The target is a DNA-binding protein from Pseudomonadota: MNKAILINTEMIERDLFERHGPMISDDALRIALGYRSMDAFRQALTRKTVPIPIFSVENRRGKYALVKDLAFWLAKQRNESIQ

The starting binder is a 120-residue nanobody: QGQLVESGGGLVQPGGSLRLSCADAGDLFKYSFVAWYRQAPGKERELVARIFFLGTTEYADFVKGRFTISRDNAKSTLYLQMNSLKPEDTAMYYCARIRTRIGQDPTAYWGQGTRVTVSA

The predicted pose of the binder on its target:
Amino acid sequence: MNKAILINTEMIERDLFERHGPMISDDALRIALGYRSMDAFRQALTRKTVPIPIFSVENRRGKYALVKDLAFWLAKQRNESIQ
Amino acid sequence: QGQLVESGGGLVQPGGSLRLSCADAGDLFKYSFVAWYRQAPGKERELVARIFFLGTTEYADFVKGRFTISRDNAKSTLYLQMNSLKPEDTAMYYCARIRTRIGQDPTAYWGQGTRVTVSA
């Protein structure tokens, strides 16, 4: 596993956790994943193309992701851009 | 792009089992998830199962616990263990890598497929 991705994941996770706690949802999640609208996000959910696991919480509205999964994906995106 | 090579398909009786394999020499760090899809004659290609890089698995509703996706990182190989096979499972099965960049449509990289036929 690439050490730079792991180090960046820990940094991003810490920052996201401070702002959102262990889970992130709905508009904040959409923005972090880079979808231009909630409709675009919902279409990606239906087409099963969202890049990280998305789940629902029983008796709560909305779509959630673990901050850990989001941080890892963001670290990978940054690593690919650096080349 | 690295080549995806599926194997393990064949003819099997209802209730039987098959194990599909996908040799994947690509850099897994570039992909969001790897998956098995299938396409029956006259139907659209559909997701069967996927595994995200950190290990979370998801299955289509029709799987109902009959199939198990797994990955052996040491061998760079993706598997689909298919049990309790039904005639409805007859299809070409494809291995795929899915990459989603921020703000872009996903890119899928497909193998050539392996045929699964379930009939008496």

The site combines a hydrophobic patch (target Pro51, Pro53, Phe72 and Trp73) with the charged side chains of Lys48, Lys76 and Glu80. The nanobody meets it with all three CDR loops and a little framework. Numbering runs sequentially along each chain, with no antibody scheme.

Every structure and binding outcome here comes from computation, not experiment. Each step modifies the incumbent, the best design so far, and is judged against it.

## Step 1: R50F

R50F, in CDR2, is predicted to impair binding severely. The binder's Arg50 rests against target Lys48 and hydrogen-bonds to its backbone. Phenylalanine cannot donate that bond, which may be why the variant has no reliable placement on the target.

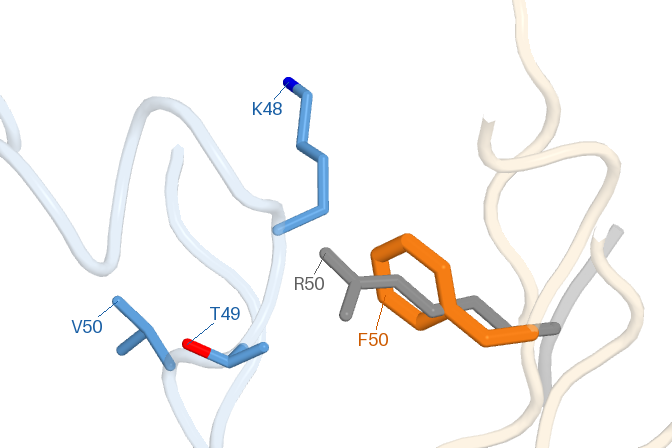
R50F beside target Lys48, Thr49 and Val50, with the old side chain gray, the new one orange and target residues blue. Throughout, dashed lines are the polar contacts of just the one model drawn; a bond that most other predictions lack is treated as absent in the text.

## Step 2: E58N

Predicted binding is about the same with E58N, so the incumbent stays. Glu58 in CDR2 only grazes target Pro53 and Ile54, and asparagine makes no consistent contact. The charge here seems to matter little.

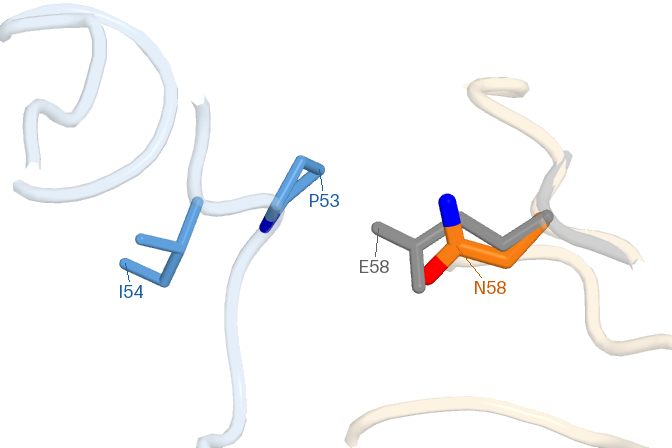
E58N near target Pro53 and Ile54.

## Step 3: F29I and F33K

Together, the CDR1 substitutions F29I and F33K are predicted to impair binding greatly. Phe29 lies against target Met1 and Ile5, while Phe33 skims Lys48 and Val50. The variant cannot be placed with confidence. A new positive charge near target Lys48 could be unfavorable, but either substitution might be responsible.

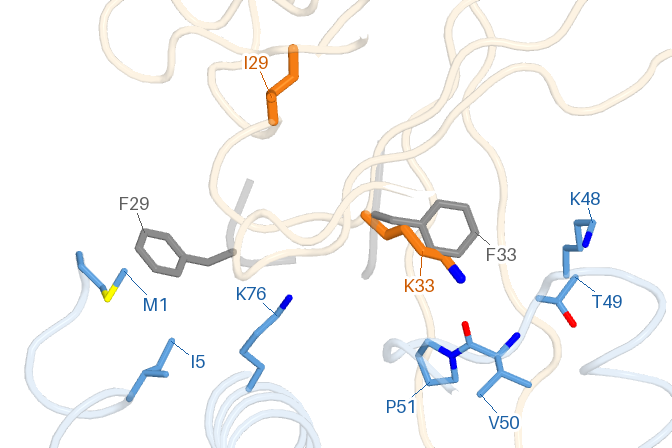
F29I and F33K laid onto the earlier pose, with target residues including Met1, Ile5, Lys48 and Val50.

## Step 4: R50V

R50V is predicted to impair binding sharply, and no dependable complex emerges. A large aromatic and a small branched residue have now fared alike. Neither can supply arginine's hydrogen bond to the target's Lys48 backbone, suggesting that hydrophobic surface cannot replace it.

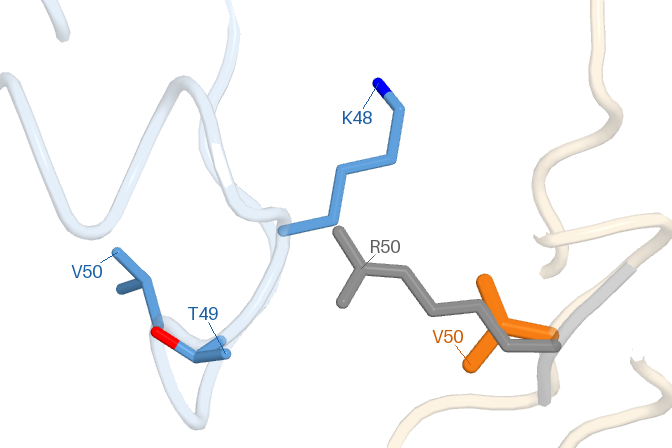
R50V laid onto the earlier pose, beside target Lys48, Thr49 and Val50.

## Step 5: F29V

On its own, F29V is predicted to impair binding. Valine, apparently too short, loses the ring's contacts with target Met1 and Ile5. The binder's Tyr31 and Phe53 pick up some packing, but Tyr31 loses its backbone hydrogen bond to target Lys76, and binder Ser32 and Leu47 lose their packing against target Pro51 and Lys48.

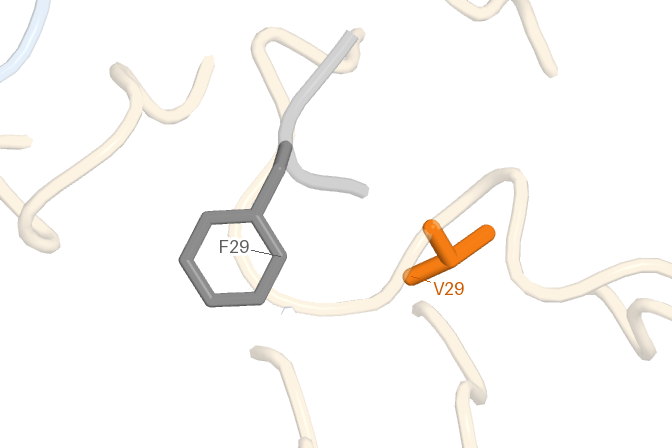
F29V, with the old binder laid onto the new pose and no target residue close enough to draw.

## Step 6: Y31K and F53L

Pairing Y31K in CDR1 with F53L in CDR2 is predicted to impair binding. Lys31 lies against target Glu80 without forming a salt bridge, and the backbone bond to target Lys76 passes from binder position 31 to Lys30. Leu53 keeps target Phe72 but trades Met1 for Lys76.

Elsewhere in the binder, Phe33 gains packing, Phe29 loses it, and Thr100 gives up its backbone bond to target Trp73. The losses may outweigh the gains, though neither substitution can be singled out.

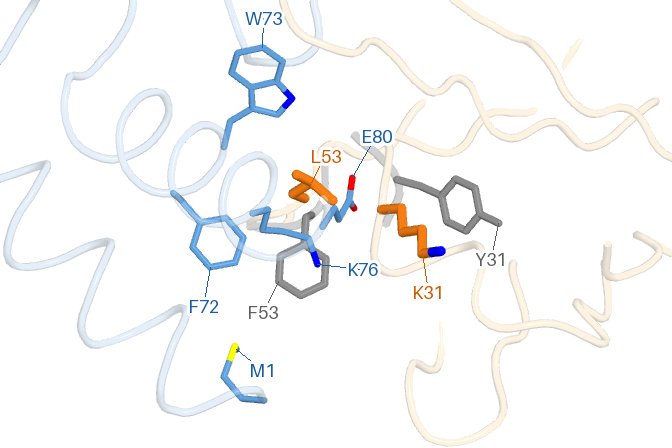
Y31K and F53L with target Met1, Phe72, Trp73, Lys76 and Glu80.

## Step 7: A108E

A108E leaves predicted binding essentially unchanged and is not kept. Ala108 in CDR3 has no stable target contact, and the longer glutamate only brushes target Thr49, as expected of a position on the rim.

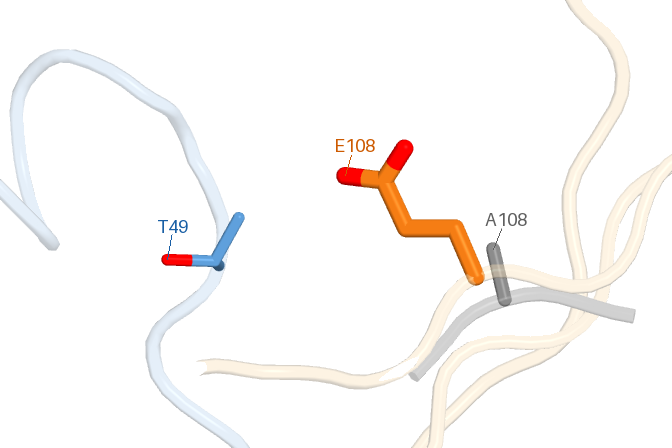
A108E near target Thr49.

## Step 8: L54I and R101L

The combination of L54I and R101L is predicted to impair binding. In CDR2, Ile54 keeps leucine's contact with target Phe72 and adds Pro53 and Asp69. In CDR3, Arg101 lightly touches target Trp73, Gln77 and Glu80, whereas leucine grazes only Gln77.

The binder's Phe53 also gains packing, but Thr100 again loses its bond to target Trp73. Perhaps the extra packing cannot repay that loss, or the removal of a positive charge near Glu80.

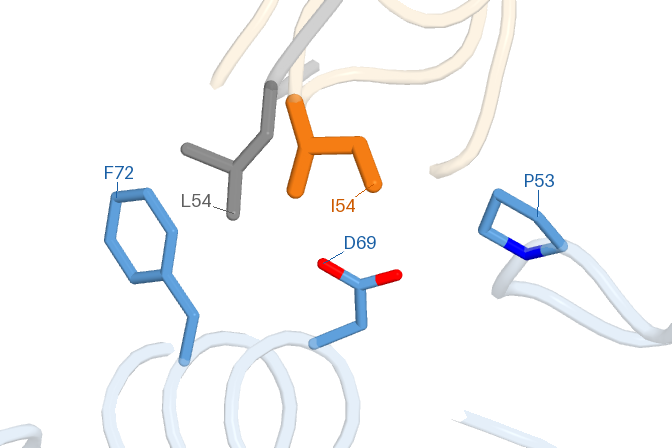
L54I with target Pro53, Asp69 and Phe72.

## Step 9: S32W and L54K

S32W with L54K is predicted to impair binding heavily. The small Ser32 of CDR1 sits against target Pro51, and Leu54 against target Phe72. Tryptophan may crowd the first spot, and lysine may bring an unwelcome charge to the second. The modelled complex is too uncertain to test either idea.

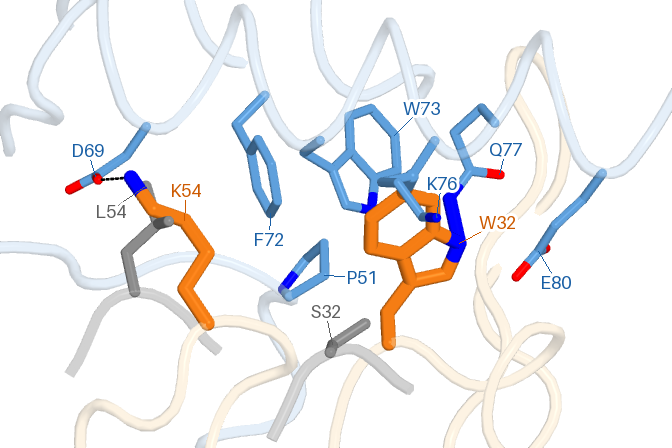
S32W and L54K among target residues including Pro51, Phe72, Trp73 and Lys76.

## Step 10: L28W and R101Q

Combining L28W in CDR1 with R101Q in CDR3 is predicted to impair binding severely, leaving no trustworthy placement. Both original residues are peripheral: Leu28 just reaches target Lys76, and Arg101 skims Trp73, Gln77 and Glu80. Such light contacts do not explain so large an effect.

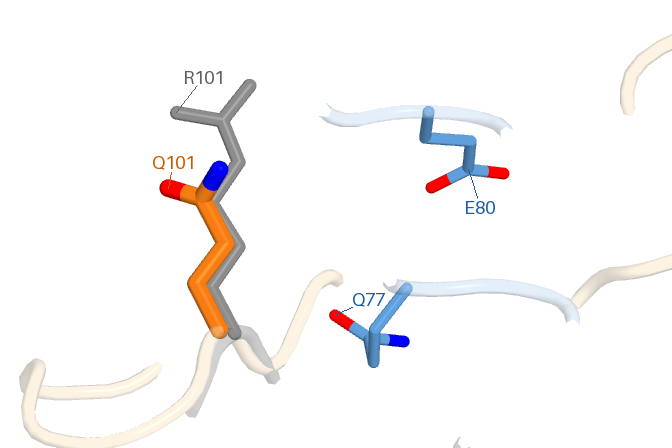
R101Q near target Gln77 and Glu80.

## Step 11: Q104G

Q104G is predicted to improve binding, and this variant becomes the incumbent. Gln104 in CDR3 has no lasting contact, and glycine only grazes target Tyr35. The notable change is next door, where the binder's Gly103 gains a backbone-to-backbone hydrogen bond with target Leu33. Glycine allows backbone angles that other residues disfavor, so it may let the loop turn toward the target.

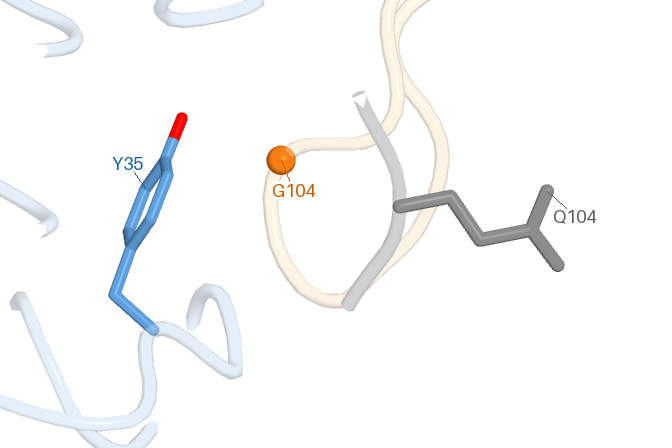
Q104G near target Tyr35, with the old binder laid onto the new pose.

## Step 12: F29L and S32D

Made together, F29L and S32D are predicted to improve binding, and both are carried forward. In the incumbent, Phe29 now touches the target only lightly, around Asn2, Ile5 and Lys76, and leucine does much the same.

Asp32 keeps serine's packing against target Pro51 while adding a hydrogen bond to Trp73 and a salt bridge with Lys76. A short acidic side chain looks well suited here, although this step cannot divide the credit.

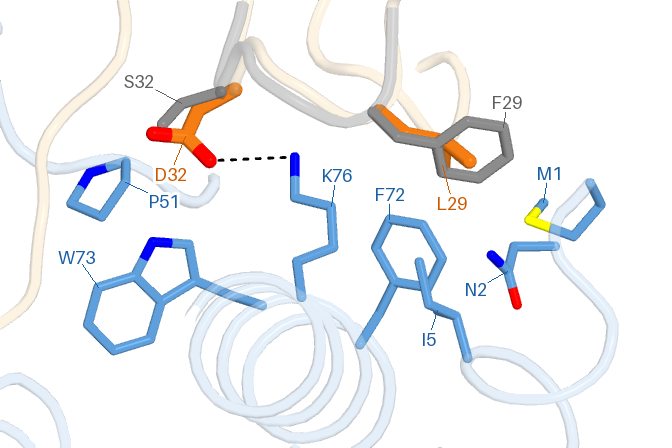
F29L and S32D with target residues including Ile5, Pro51, Trp73 and Lys76.

## Step 13: D32V

D32V is predicted to impair binding drastically, with no convincing bound arrangement. Valine is close to aspartate in size but can form neither the salt bridge with target Lys76 nor the hydrogen bond to Trp73. Its branched, nonpolar side chain may also fit poorly beside those polar groups.

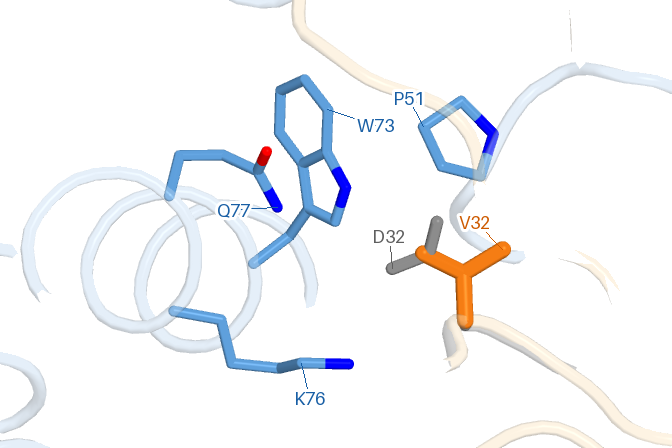
D32V with target Pro51, Trp73, Lys76 and Gln77.

## Step 14: F53I

F53I is predicted to improve binding and joins the incumbent. Both the old and new CDR2 side chains lie against target Phe72, so an aromatic ring appears unnecessary. Isoleucine may fit more comfortably, but the contacts do not explain the gain.

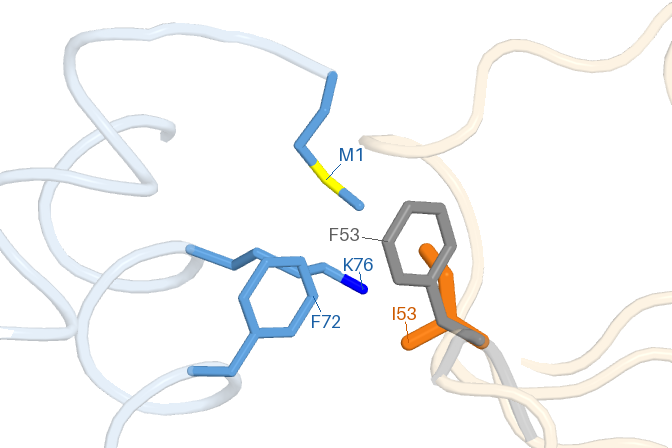
F53I with target Met1, Phe72 and Lys76.

## Step 15: L54I and G103H

L54I plus G103H is predicted to impair binding. Ile54 again extends its packing from target Phe72 to Pro53 and Asp69. In CDR3, His103 leans on target Gly34 but loses glycine's backbone bond with Leu33. The binder's Asp32 regains its hydrogen bond to target Trp73, which the current incumbent lacks.

The lost backbone bond is a plausible cause, but L54I has now appeared in two unfavorable pairs and may contribute.

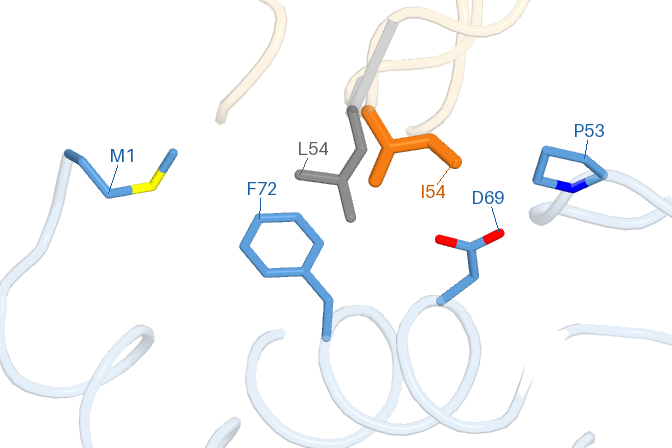
L54I with target Met1, Pro53, Asp69 and Phe72.

## Step 16: F52M and I102L

F52M and I102L together are predicted to impair binding by a wide margin. In CDR2, Phe52 spans target Pro51, Ile52 and Pro53, while methionine retains only Pro53. In CDR3, Leu102 keeps isoleucine's contact with target Trp73 and adds Leu33 and Gly34. Aromatic rings pack well against prolines, so losing Phe52 is a likely cost, though it is not tested alone.

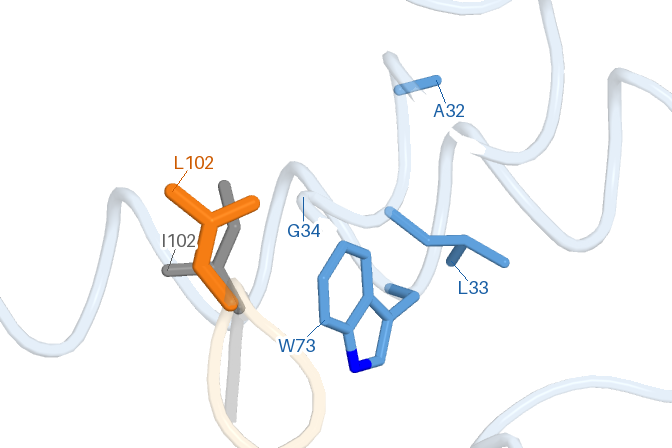
I102L with target Ala32, Leu33, Gly34 and Trp73.

## Step 17: D32S

The reversion D32S is predicted to impair binding. Serine still meets target Pro51 but has no salt bridge to Lys76. Meanwhile, the binder's Leu29 leaves target Ile5 and gains a backbone bond to Lys76.

This step isolates the value of Asp32. Serine costs less than valine did, suggesting that a small polar residue is tolerated and a negative charge preferred.

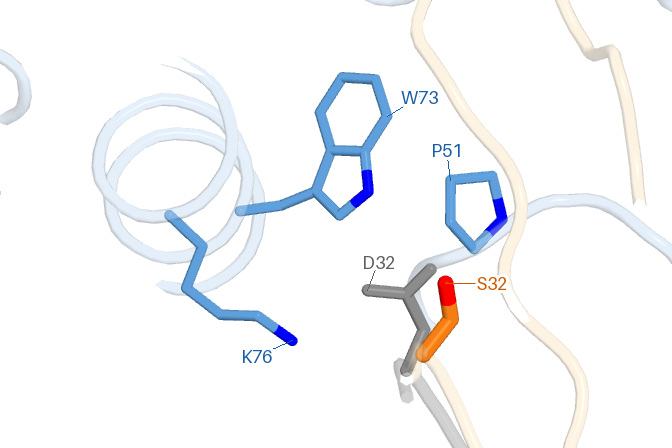
D32S with target Pro51, Trp73 and Lys76.

## Step 18: L29F and D32S

Restoring both original CDR1 residues with L29F and D32S is predicted to impair binding. Phe29 swaps leucine's contact with target Ile5 for Met1 and Phe72, plus a backbone bond to Lys76. That apparently does not offset the salt bridge lost at binder position 32. Since D32S alone also does worse, any separate benefit of Leu29 remains unclear.

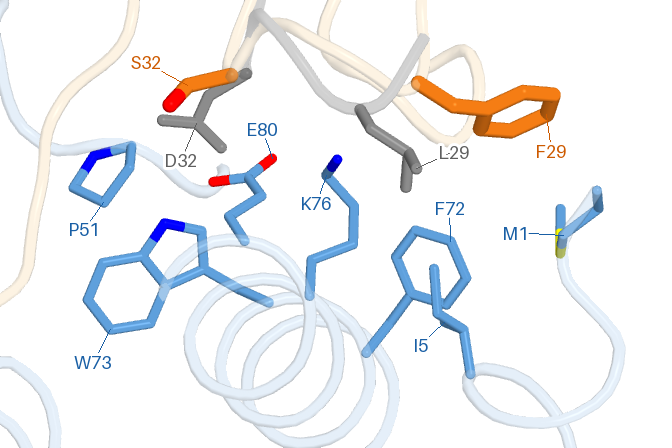
L29F and D32S with target residues including Met1, Ile5, Pro51, Phe72 and Lys76.

## What this target wants

The best design carries F29L, S32D, F53I and Q104G. It is predicted to bind far better than the start, with a confidently modelled interface.

Its sequence is: QGQLVESGGGLVQPGGSLRLSCADAGDLLKYDFVAWYRQAPGKERELVARIFILGTTEYADFVKGRFTISRDNAKSTLYLQMNSLKPEDTAMYYCARIRTRIGGDPTAYWGQGTRVTVSA

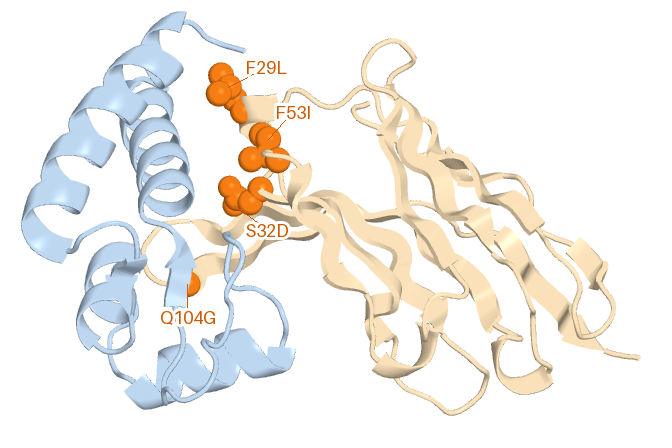
The final complex, with the target pale blue, the binder pale orange and side chains that differ from the start as orange spheres.

The predictions favor a hydrophobic CDR2 face: an aromatic Phe52 across the target's Pro51 to Pro53 loop, and aliphatic Ile53 and Leu54 against target Phe72. Around it they favor specific polar partners. The binder's Asp32 pairs with target Lys76, and its Arg50 donates a hydrogen bond to the target's Lys48 backbone. Binder position 29 accommodates leucine or phenylalanine, while valine seems too short.

In CDR3, the predictions favor glycine at 104, probably because it helps Gly103 bond to target Leu33. The binder's Arg99 pairs with target Glu80, and its Thr100 bonds to target Thr49 and Trp73, though neither binder residue is varied.

The clearest things to avoid are hydrophobic replacements for Arg50 and removal of the charge at Asp32. Paired substitutions also counsel caution about replacing Phe52, Leu54, Arg101 or Gly103. Extra packing alone is a poor guide here, since several variants gain it while losing a backbone hydrogen bond and are predicted to bind less well.